Minibinder mutations at the surface of an Akkermansia acetyltransferase

The target is a GCN5-related N-acetyltransferase from Akkermansia, and the binder is an 81-residue minibinder with three helices.

Target sequence: MACTFPIERETAVWPPSAPLRELLLDADPDERRIAGHLAHGELYVAKNCGTAAGVIVIRQTGKHTWEIMNCSVAPEYRRQRCGTALVRHALNIIRNKGGRYAEVGTSDASPGPMALYESCGFQVYGVINNHFTDNYPEPVWDNGVQCIDMIRMRADLSLRKEGAHHAAQKA

Starting binder sequence: GLSEIQQSFNRMNPAEQQRQIQQFRRIVANFEVYLAQMREEARVAGPEAEGAEADAIDEEIVEAMHRHKQELLAYFLREAA

Structure prediction before any mutation:
Amino acid sequence: MACTFPIERETAVWPPSAPLRELLLDADPDERRIAGHLAHGELYVAKNCGTAAGVIVIRQTGKHTWEIMNCSVAPEYRRQRCGTALVRHALNIIRNKGGRYAEVGTSDASPGPMALYESCGFQVYGVINNHFTDNYPEPVWDNGVQCIDMIRMRADLSLRKEGAHHAAQKA
Amino acid sequence: GLSEIQQSFNRMNPAEQQRQIQQFRRIVANFEVYLAQMREEARVAGPEAEGAEADAIDEEIVEAMHRHKQELLAYFLREAA
């Protein structure tokens, strides 16, 4: 069942209230990075009856390029396709703002997020050696696997690939 | 035509190529574990099983993603030989 919670833009300064704070930290434990992403990007929140269920933060990084800086879904809502809904919502916003490319960095230890982004049209285009071991003061882990390299992924938004909905969206 | 990651690989020196091969071996291995976990969860739980991540992604689609990563790794190995 797809996520049906409204997704809306919000303004927040680090640190926000507990539900939103926890979601942002779940995606990236580095509070300084989170604070910068909120200061220089756009935060979108999926809510259930006023409670944050998931977040995505995007930022323009070039003339026609945007990046997903943070994305997470609360555990109780993960089985409802909220991650896909948030990513697709962000891609639509980026298209409407004239962006051609959306980029994201994810962990070499995180096949699930990699699959999520690939299902939304992202493809691996590069790898940043030792990103997590060089830029975090302590080892970073995902499900017991150490994060070492950052996998760089990009979606070309001029290329639309949707299953049963593709033709309807292009009309 | 060659994908961007394939073109980038071809421009690398041998040491860089060997590093990317090792990185992709690790990516492929981690994705294989992920796919195996999806299959086991589906076998045990039945048709109500969810995907391993934020959303349920069809197993067939994830299998194709895995094959694509294996194909990229095979390309890198051939070009570095």

The site includes a target helix bearing Pro111, Gly112, Met114, Ala115, Glu118 and Ser119. Strands contribute Tyr125, Val127, Ile151 and Arg154, while loops supply polar and charged groups, among them Arg79, Arg81, Asp108, Asn129 and Asp149.

All structures and outcomes here are computed rather than measured, with each effect inferred by comparing how the predicted interfaces score. Every mutation is made in the binder, on the running best, which at first is the starting design.

1. I27Q puts a polar amide in place of an isoleucine on helix 2 that rests against the target's Met114 and Ile151. The mutant underperforms in silico, and the starting design remains the running best. Gln27 only grazes those residues, and the binder shifts its pose: helix 1 loses contacts with target Tyr125 and Arg154, while others appear, including a salt bridge from binder Arg19 to target Asp149. An amide is probably a poor partner for this nonpolar patch, which offers little to replace its hydrogen bonds with water.

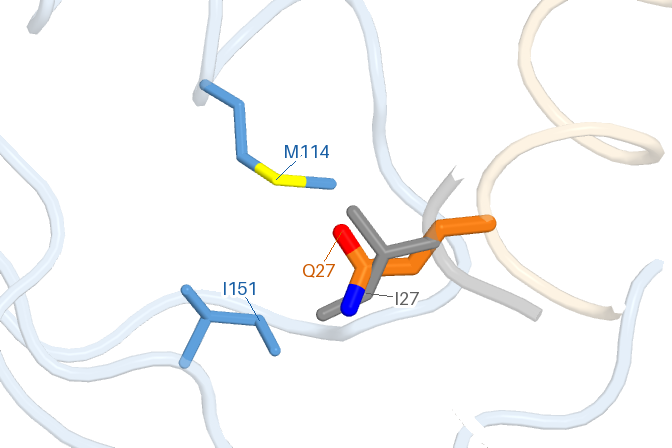
The I27Q mutation, with the old side chain in gray, the new one in orange and the target's Met114 and Ile151 in blue. Only one of the repeated predictions is pictured each time, with dashes for its possible hydrogen bonds; the text counts only contacts that most of the models share.

2. Gln23, on binder helix 2, lies against target Val127 and Asp149 and hydrogen-bonds to Asn129; Q23V makes it small and nonpolar. This mutant is predicted to bind more tightly and becomes the running best. Val23 keeps the contacts with Val127 and Asp149 but gives up the hydrogen bond. Valine likely suits the nonpolar Val127 better, and the lost bond may have done little to repay the cost of stripping water from glutamine.

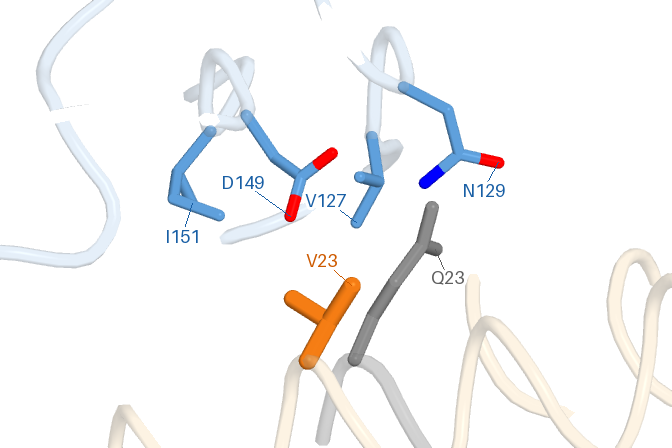
Q23V beside target residues Val127, Asn129, Asp149 and Ile151.

3. N30G removes a helix 2 side chain that hydrogen-bonds to the backbone of target Asp108 and touches Pro111. The mutant scores about level with the running best, so Asn30 stays. Gly30 has only a glancing contact with Pro111. Since glycine also tends to destabilize helices, the lack of a penalty suggests that the asparagine's contacts add little.

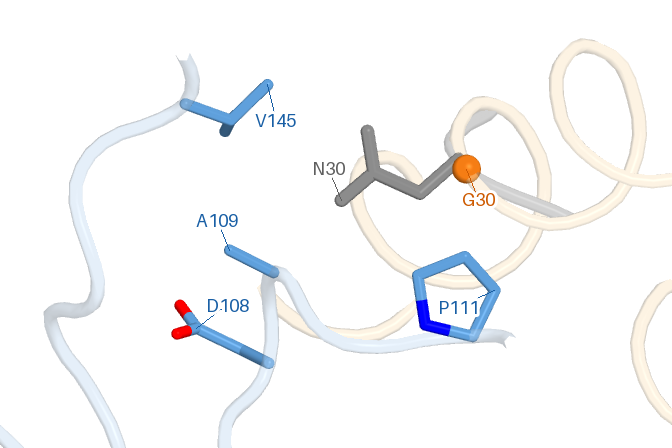
N30G with the target's Asp108, Ala109, Pro111 and Val145.

4. In the running best, Arg19 on helix 2 touches target Asn129, hydrogen-bonds to Asn130 and forms a salt bridge with Asp149. R19L exchanges it for leucine. Predicted binding is essentially unchanged, and the mutation is not kept. Leu19 retains only the Asn129 contact, while binder Arg26 pairs with Asp149 and releases the backbone of target Gln146. One arginine may be covering for the other.

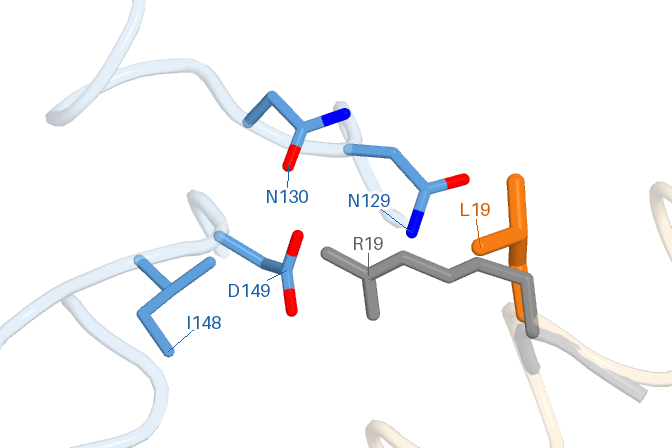
R19L and the target residues Asn129, Asn130, Ile148 and Asp149.

5. I27F introduces an aromatic ring where the binder's isoleucine meets target Met114 and Ile151. The mutant is expected to be a far weaker binder, and Ile27 is retained. Phe27 touches both residues as well as target Asp108, but binder Ile5 comes away from target Tyr125 and Gly126. The ring may be too bulky to let the rest of the binder settle. Together with I27Q, this suggests that the position needs the proper shape as well as nonpolar character.

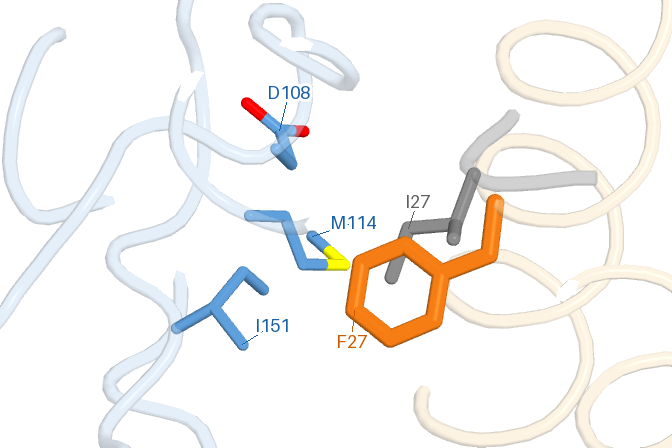
I27F next to Asp108, Met114 and Ile151 of the target.

6. Tyr34 on binder helix 2 covers Pro111, Gly112 and Ala115 of the target helix, and Y34E turns it into glutamate. The result scores far below the running best and is set aside. Glu34 reaches only Pro111, although binder Ile5 gains a contact with target Val124. Proline, glycine and alanine offer no positive side chain to a carboxylate, so the likely costs are a charge against a nonpolar surface and reduced coverage of that surface.

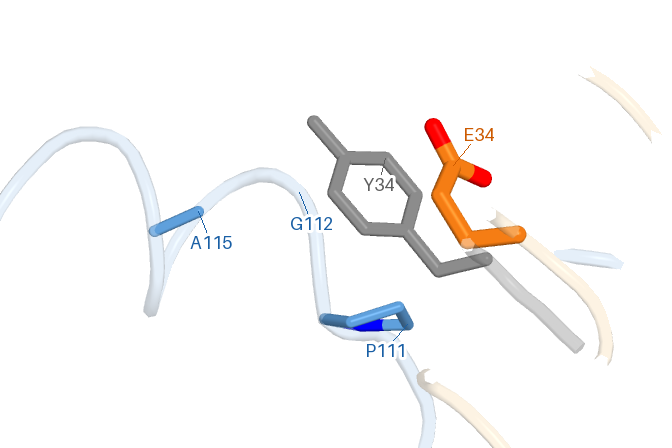
Y34E with target Pro111, Gly112 and Ala115.

7. M65S shortens a helix 3 methionine that lies along target Ala115, Glu118 and Ser119. The mutant outperforms the running best in silico and takes its place, carrying Q23V and M65S forward. Ser65 still touches Ala115 and now hydrogen-bonds to Glu118. Elsewhere, binder Gln37 bonds to target Asn143, the backbone of binder Glu50 bonds to target Arg79, and binder Ala54 meets target Arg81, while the binder's Ile5, Asn30 and Phe31 lose some packing. A small hydroxyl side chain plausibly suits the carboxylate and lets helix 3 settle differently, so the benefit may extend beyond the local bond.

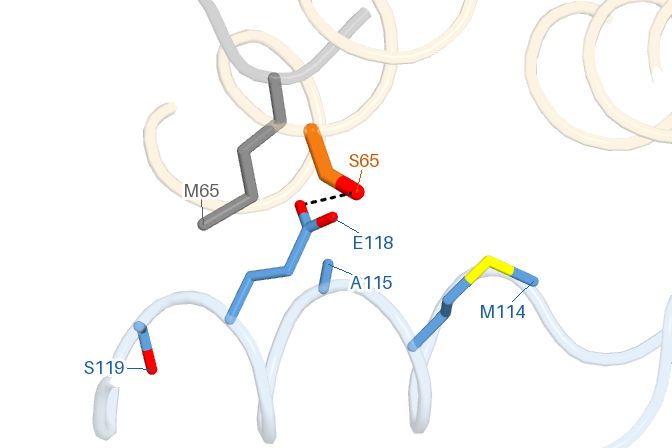
M65S alongside the target's Met114, Ala115, Glu118 and Ser119.

8. Glu4 on binder helix 1 leans on target Tyr125 and forms a salt bridge with Arg154; E4P substitutes proline. The mutant is expected to bind about as well as the running best, which stands. Pro4 keeps the Tyr125 contact without the salt bridge. Proline is often tolerated near the start of a helix, and the ion pair may be worth little in competition with water.

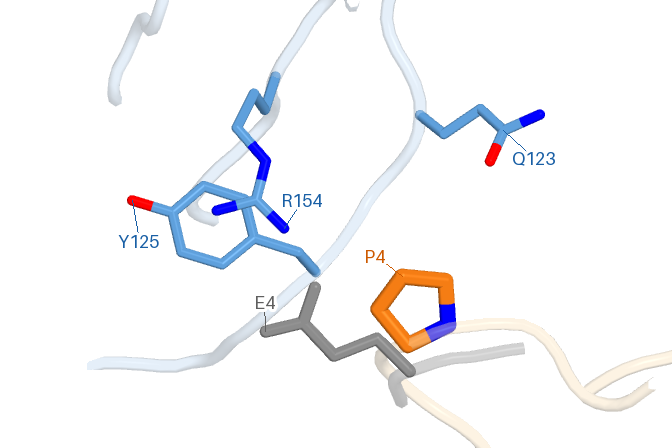
E4P with Gln123, Tyr125 and Arg154 of the target.

9. A54E adds a negative charge on helix 3, where alanine touches target Arg81. It makes no appreciable difference in silico and is not carried forward. Glu54 still touches Arg81, without a salt bridge, and hydrogen-bonds to the backbone of target Met1. Binder Arg19 gains a bond to target Asn129, but binder Glu50 loses its backbone bond to target Arg79. These gains and losses may cancel.

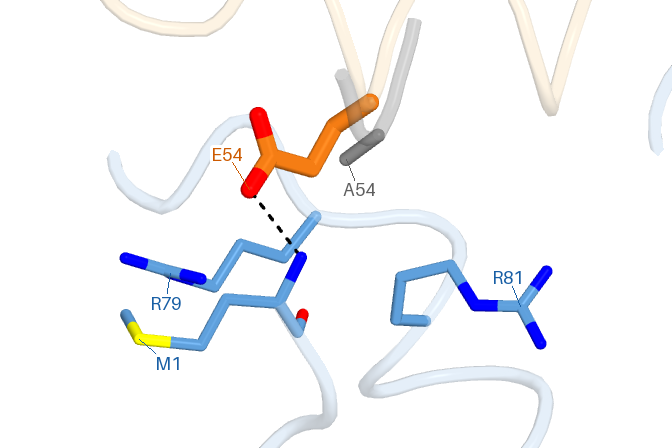
A54E among target residues Met1, Arg79 and Arg81.

10. I57L moves the branch point of a helix 3 side chain that also rests on target Arg81. The two versions score alike, and Ile57 remains. Leu57 makes the same contact, probably because a flexible arginine can accommodate either isomer.

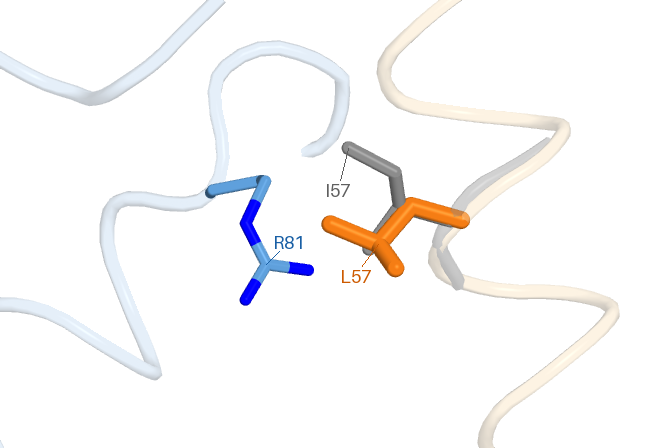
I57L beside the target's Arg81.

11. Lys69 on binder helix 3 touches target Met114 and forms a salt bridge with Glu118. K69M removes the charge while keeping a long side chain. Predicted binding holds steady, and the running best keeps its lysine. Met69 preserves the Met114 contact, while binder Ile5 picks up target Val124 and Gly126 and binder Ala54 reaches target Arg79. Either the salt bridge contributes little or the added packing offsets its loss.

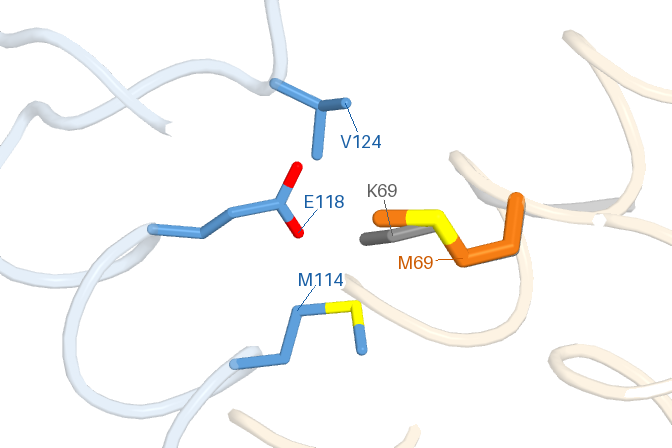
K69M with target Met114, Glu118 and Val124.

12. R19N places a short amide at binder position 19, where the arginine in the current running best simply lies against target Asn129. This mutant scores on a par with the running best and is not adopted. Asn19 hydrogen-bonds to Asn129. With leucine also tolerated earlier, the position appears to have little preference among charged, polar and nonpolar groups.

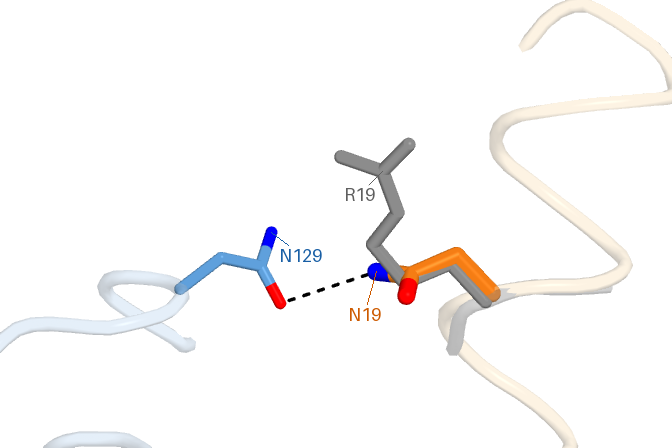
R19N and Asn129 of the target.

13. F31L trades a ring for a smaller aliphatic group on helix 2, where phenylalanine contacts target Pro111 and Met114. The mutant is predicted to bind about as tightly, and Phe31 stays. Leu31 keeps Pro111 but loses Met114, while binder Ile5, Asn30 and Asp55 gain packing with target Gly126, Pro111 and Arg79, respectively. The ring seems dispensable when a nonpolar side chain remains.

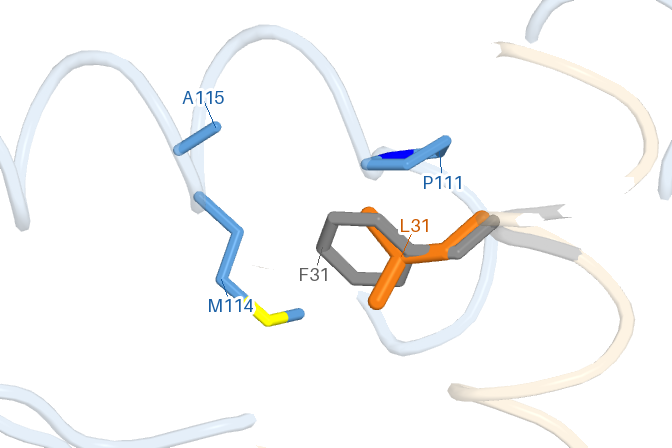
F31L near the target's Pro111, Met114 and Ala115.

14. Val62 on binder helix 3 sits against target Ala115, and V62N makes it polar. The outcome in silico is close to a tie, leaving the running best as it is. Asn62 maintains the contact, binder Phe31 also reaches Ala115, and binder Ile5 meets target Gly126. An amide may be acceptable here because it can stay partly in water, though the contacts alone do not establish this.

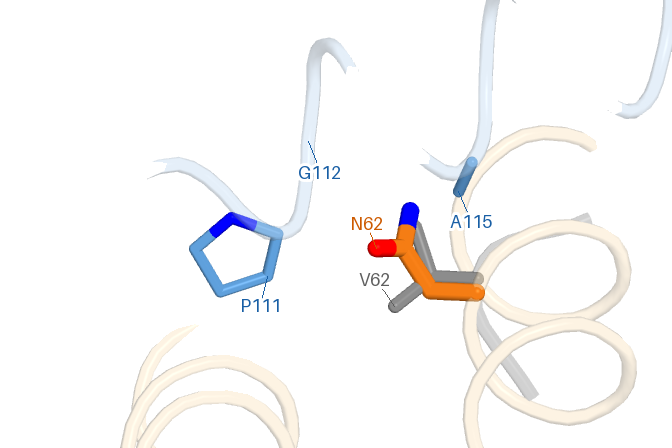
V62N with target residues Pro111, Gly112 and Ala115.

15. Y34L puts leucine in place of the binder tyrosine, which now covers target Pro111 and Gly112. Expected binding is about the same, so Tyr34 is kept. Leu34 touches only Pro111, and binder Asn30 regains its contact with that proline. Glutamate at position 34 also touches only Pro111 yet fares far worse, which points to charge more than loss of the ring as its problem. The comparison is imperfect, because only the leucine mutant carries M65S.

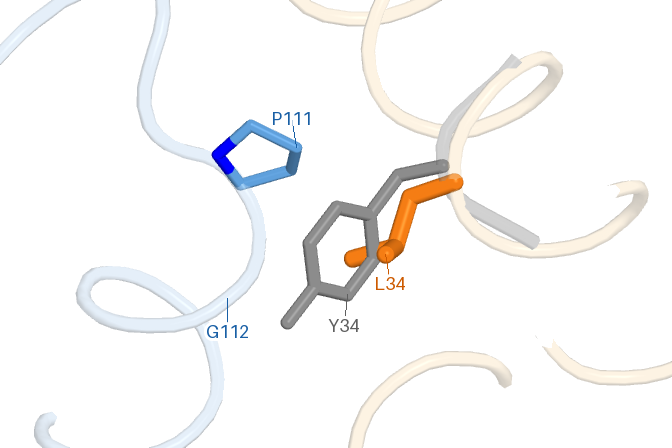
Y34L next to Pro111 and Gly112 of the target.

16. Q20M replaces a helix 2 glutamine that just brushes target Val127. The mutant neither outperforms nor underperforms appreciably in silico, and it is left behind. Met20 makes fuller contact with Val127, and binder Ile5 touches target Gly126. The extra packing may add little because binder Val23 already covers part of Val127.

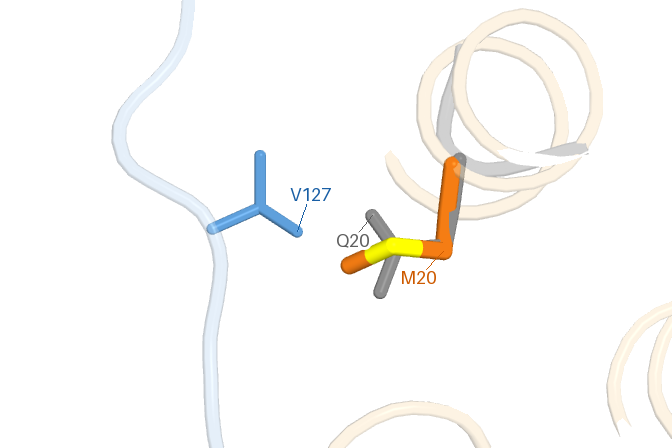
Q20M beside target Val127.

17. E4V puts a branched nonpolar residue on helix 1, in place of the glutamate that contacts target Tyr125 and pairs with Arg154. No real change in binding is predicted, and Glu4 remains. Val4, like proline, holds on to Tyr125 and loses the ion pair, reinforcing the inference that this salt bridge is optional.

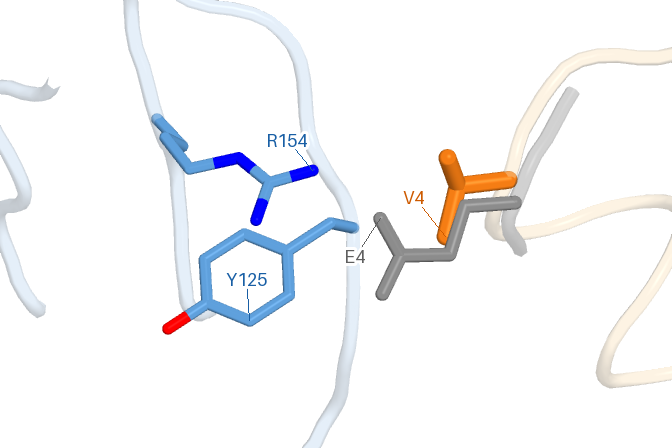
E4V with the target's Tyr125 and Arg154.

18. Gln37 on binder helix 2 hydrogen-bonds to target Asn143, and Q37V removes its amide. The mutant scores much like the running best, which is retained. Val37 has no consistent contact with the target, while binder Ile5 and Asp55 gain packing with target Gly126 and Arg79, respectively. The bond to the target loop probably offers little advantage over bonds to water.

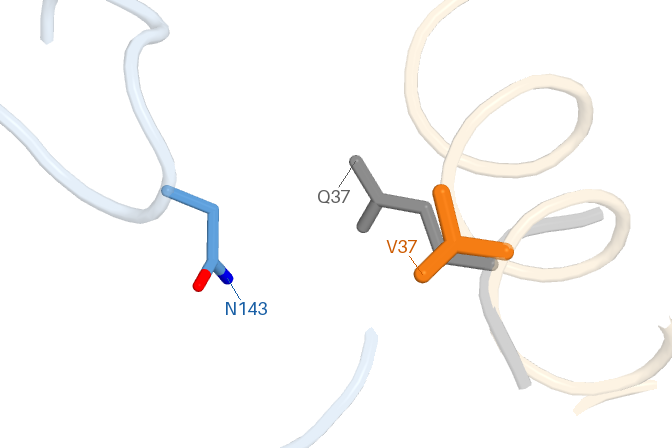
Q37V and target residue Asn143.

The best design overall carries Q23V and M65S. It scores far above the starting design, and its interface is predicted with confidence.

Final binder sequence: GLSEIQQSFNRMNPAEQQRQIQVFRRIVANFEVYLAQMREEARVAGPEAEGAEADAIDEEIVEASHRHKQELLAYFLREAA

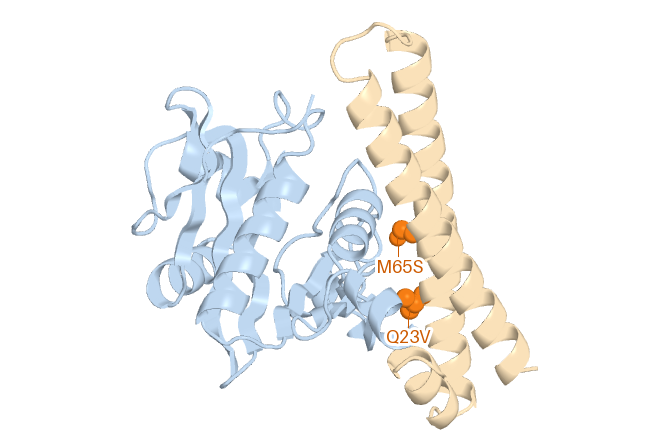
The final complex, with the target in pale blue, the binder in pale orange and the side chains changed by Q23V and M65S as orange spheres.

Against this target, the predictions favor a binder whose helix 2 presents well-fitted nonpolar side chains. Position 27 does best with isoleucine against target Met114 and Ile151, and position 23 prefers valine to glutamine against target Val127. Binder positions 31 and 34, over target Pro111, each accept their aromatic residue or leucine. On helix 3, position 65 prefers serine to methionine, with a small side chain beside target Ala115 and a hydrogen bond to Glu118.

The predictions are largely indifferent to the substitutions tried at binder positions 4, 19, 20, 30, 37, 54, 57, 62 and 69, even where a salt bridge or hydrogen bond is lost, although these are tested only one at a time. What they disfavor is a polar amide or a bulky ring at binder position 27, and a negative charge at position 34, facing the nonpolar surface of the target helix.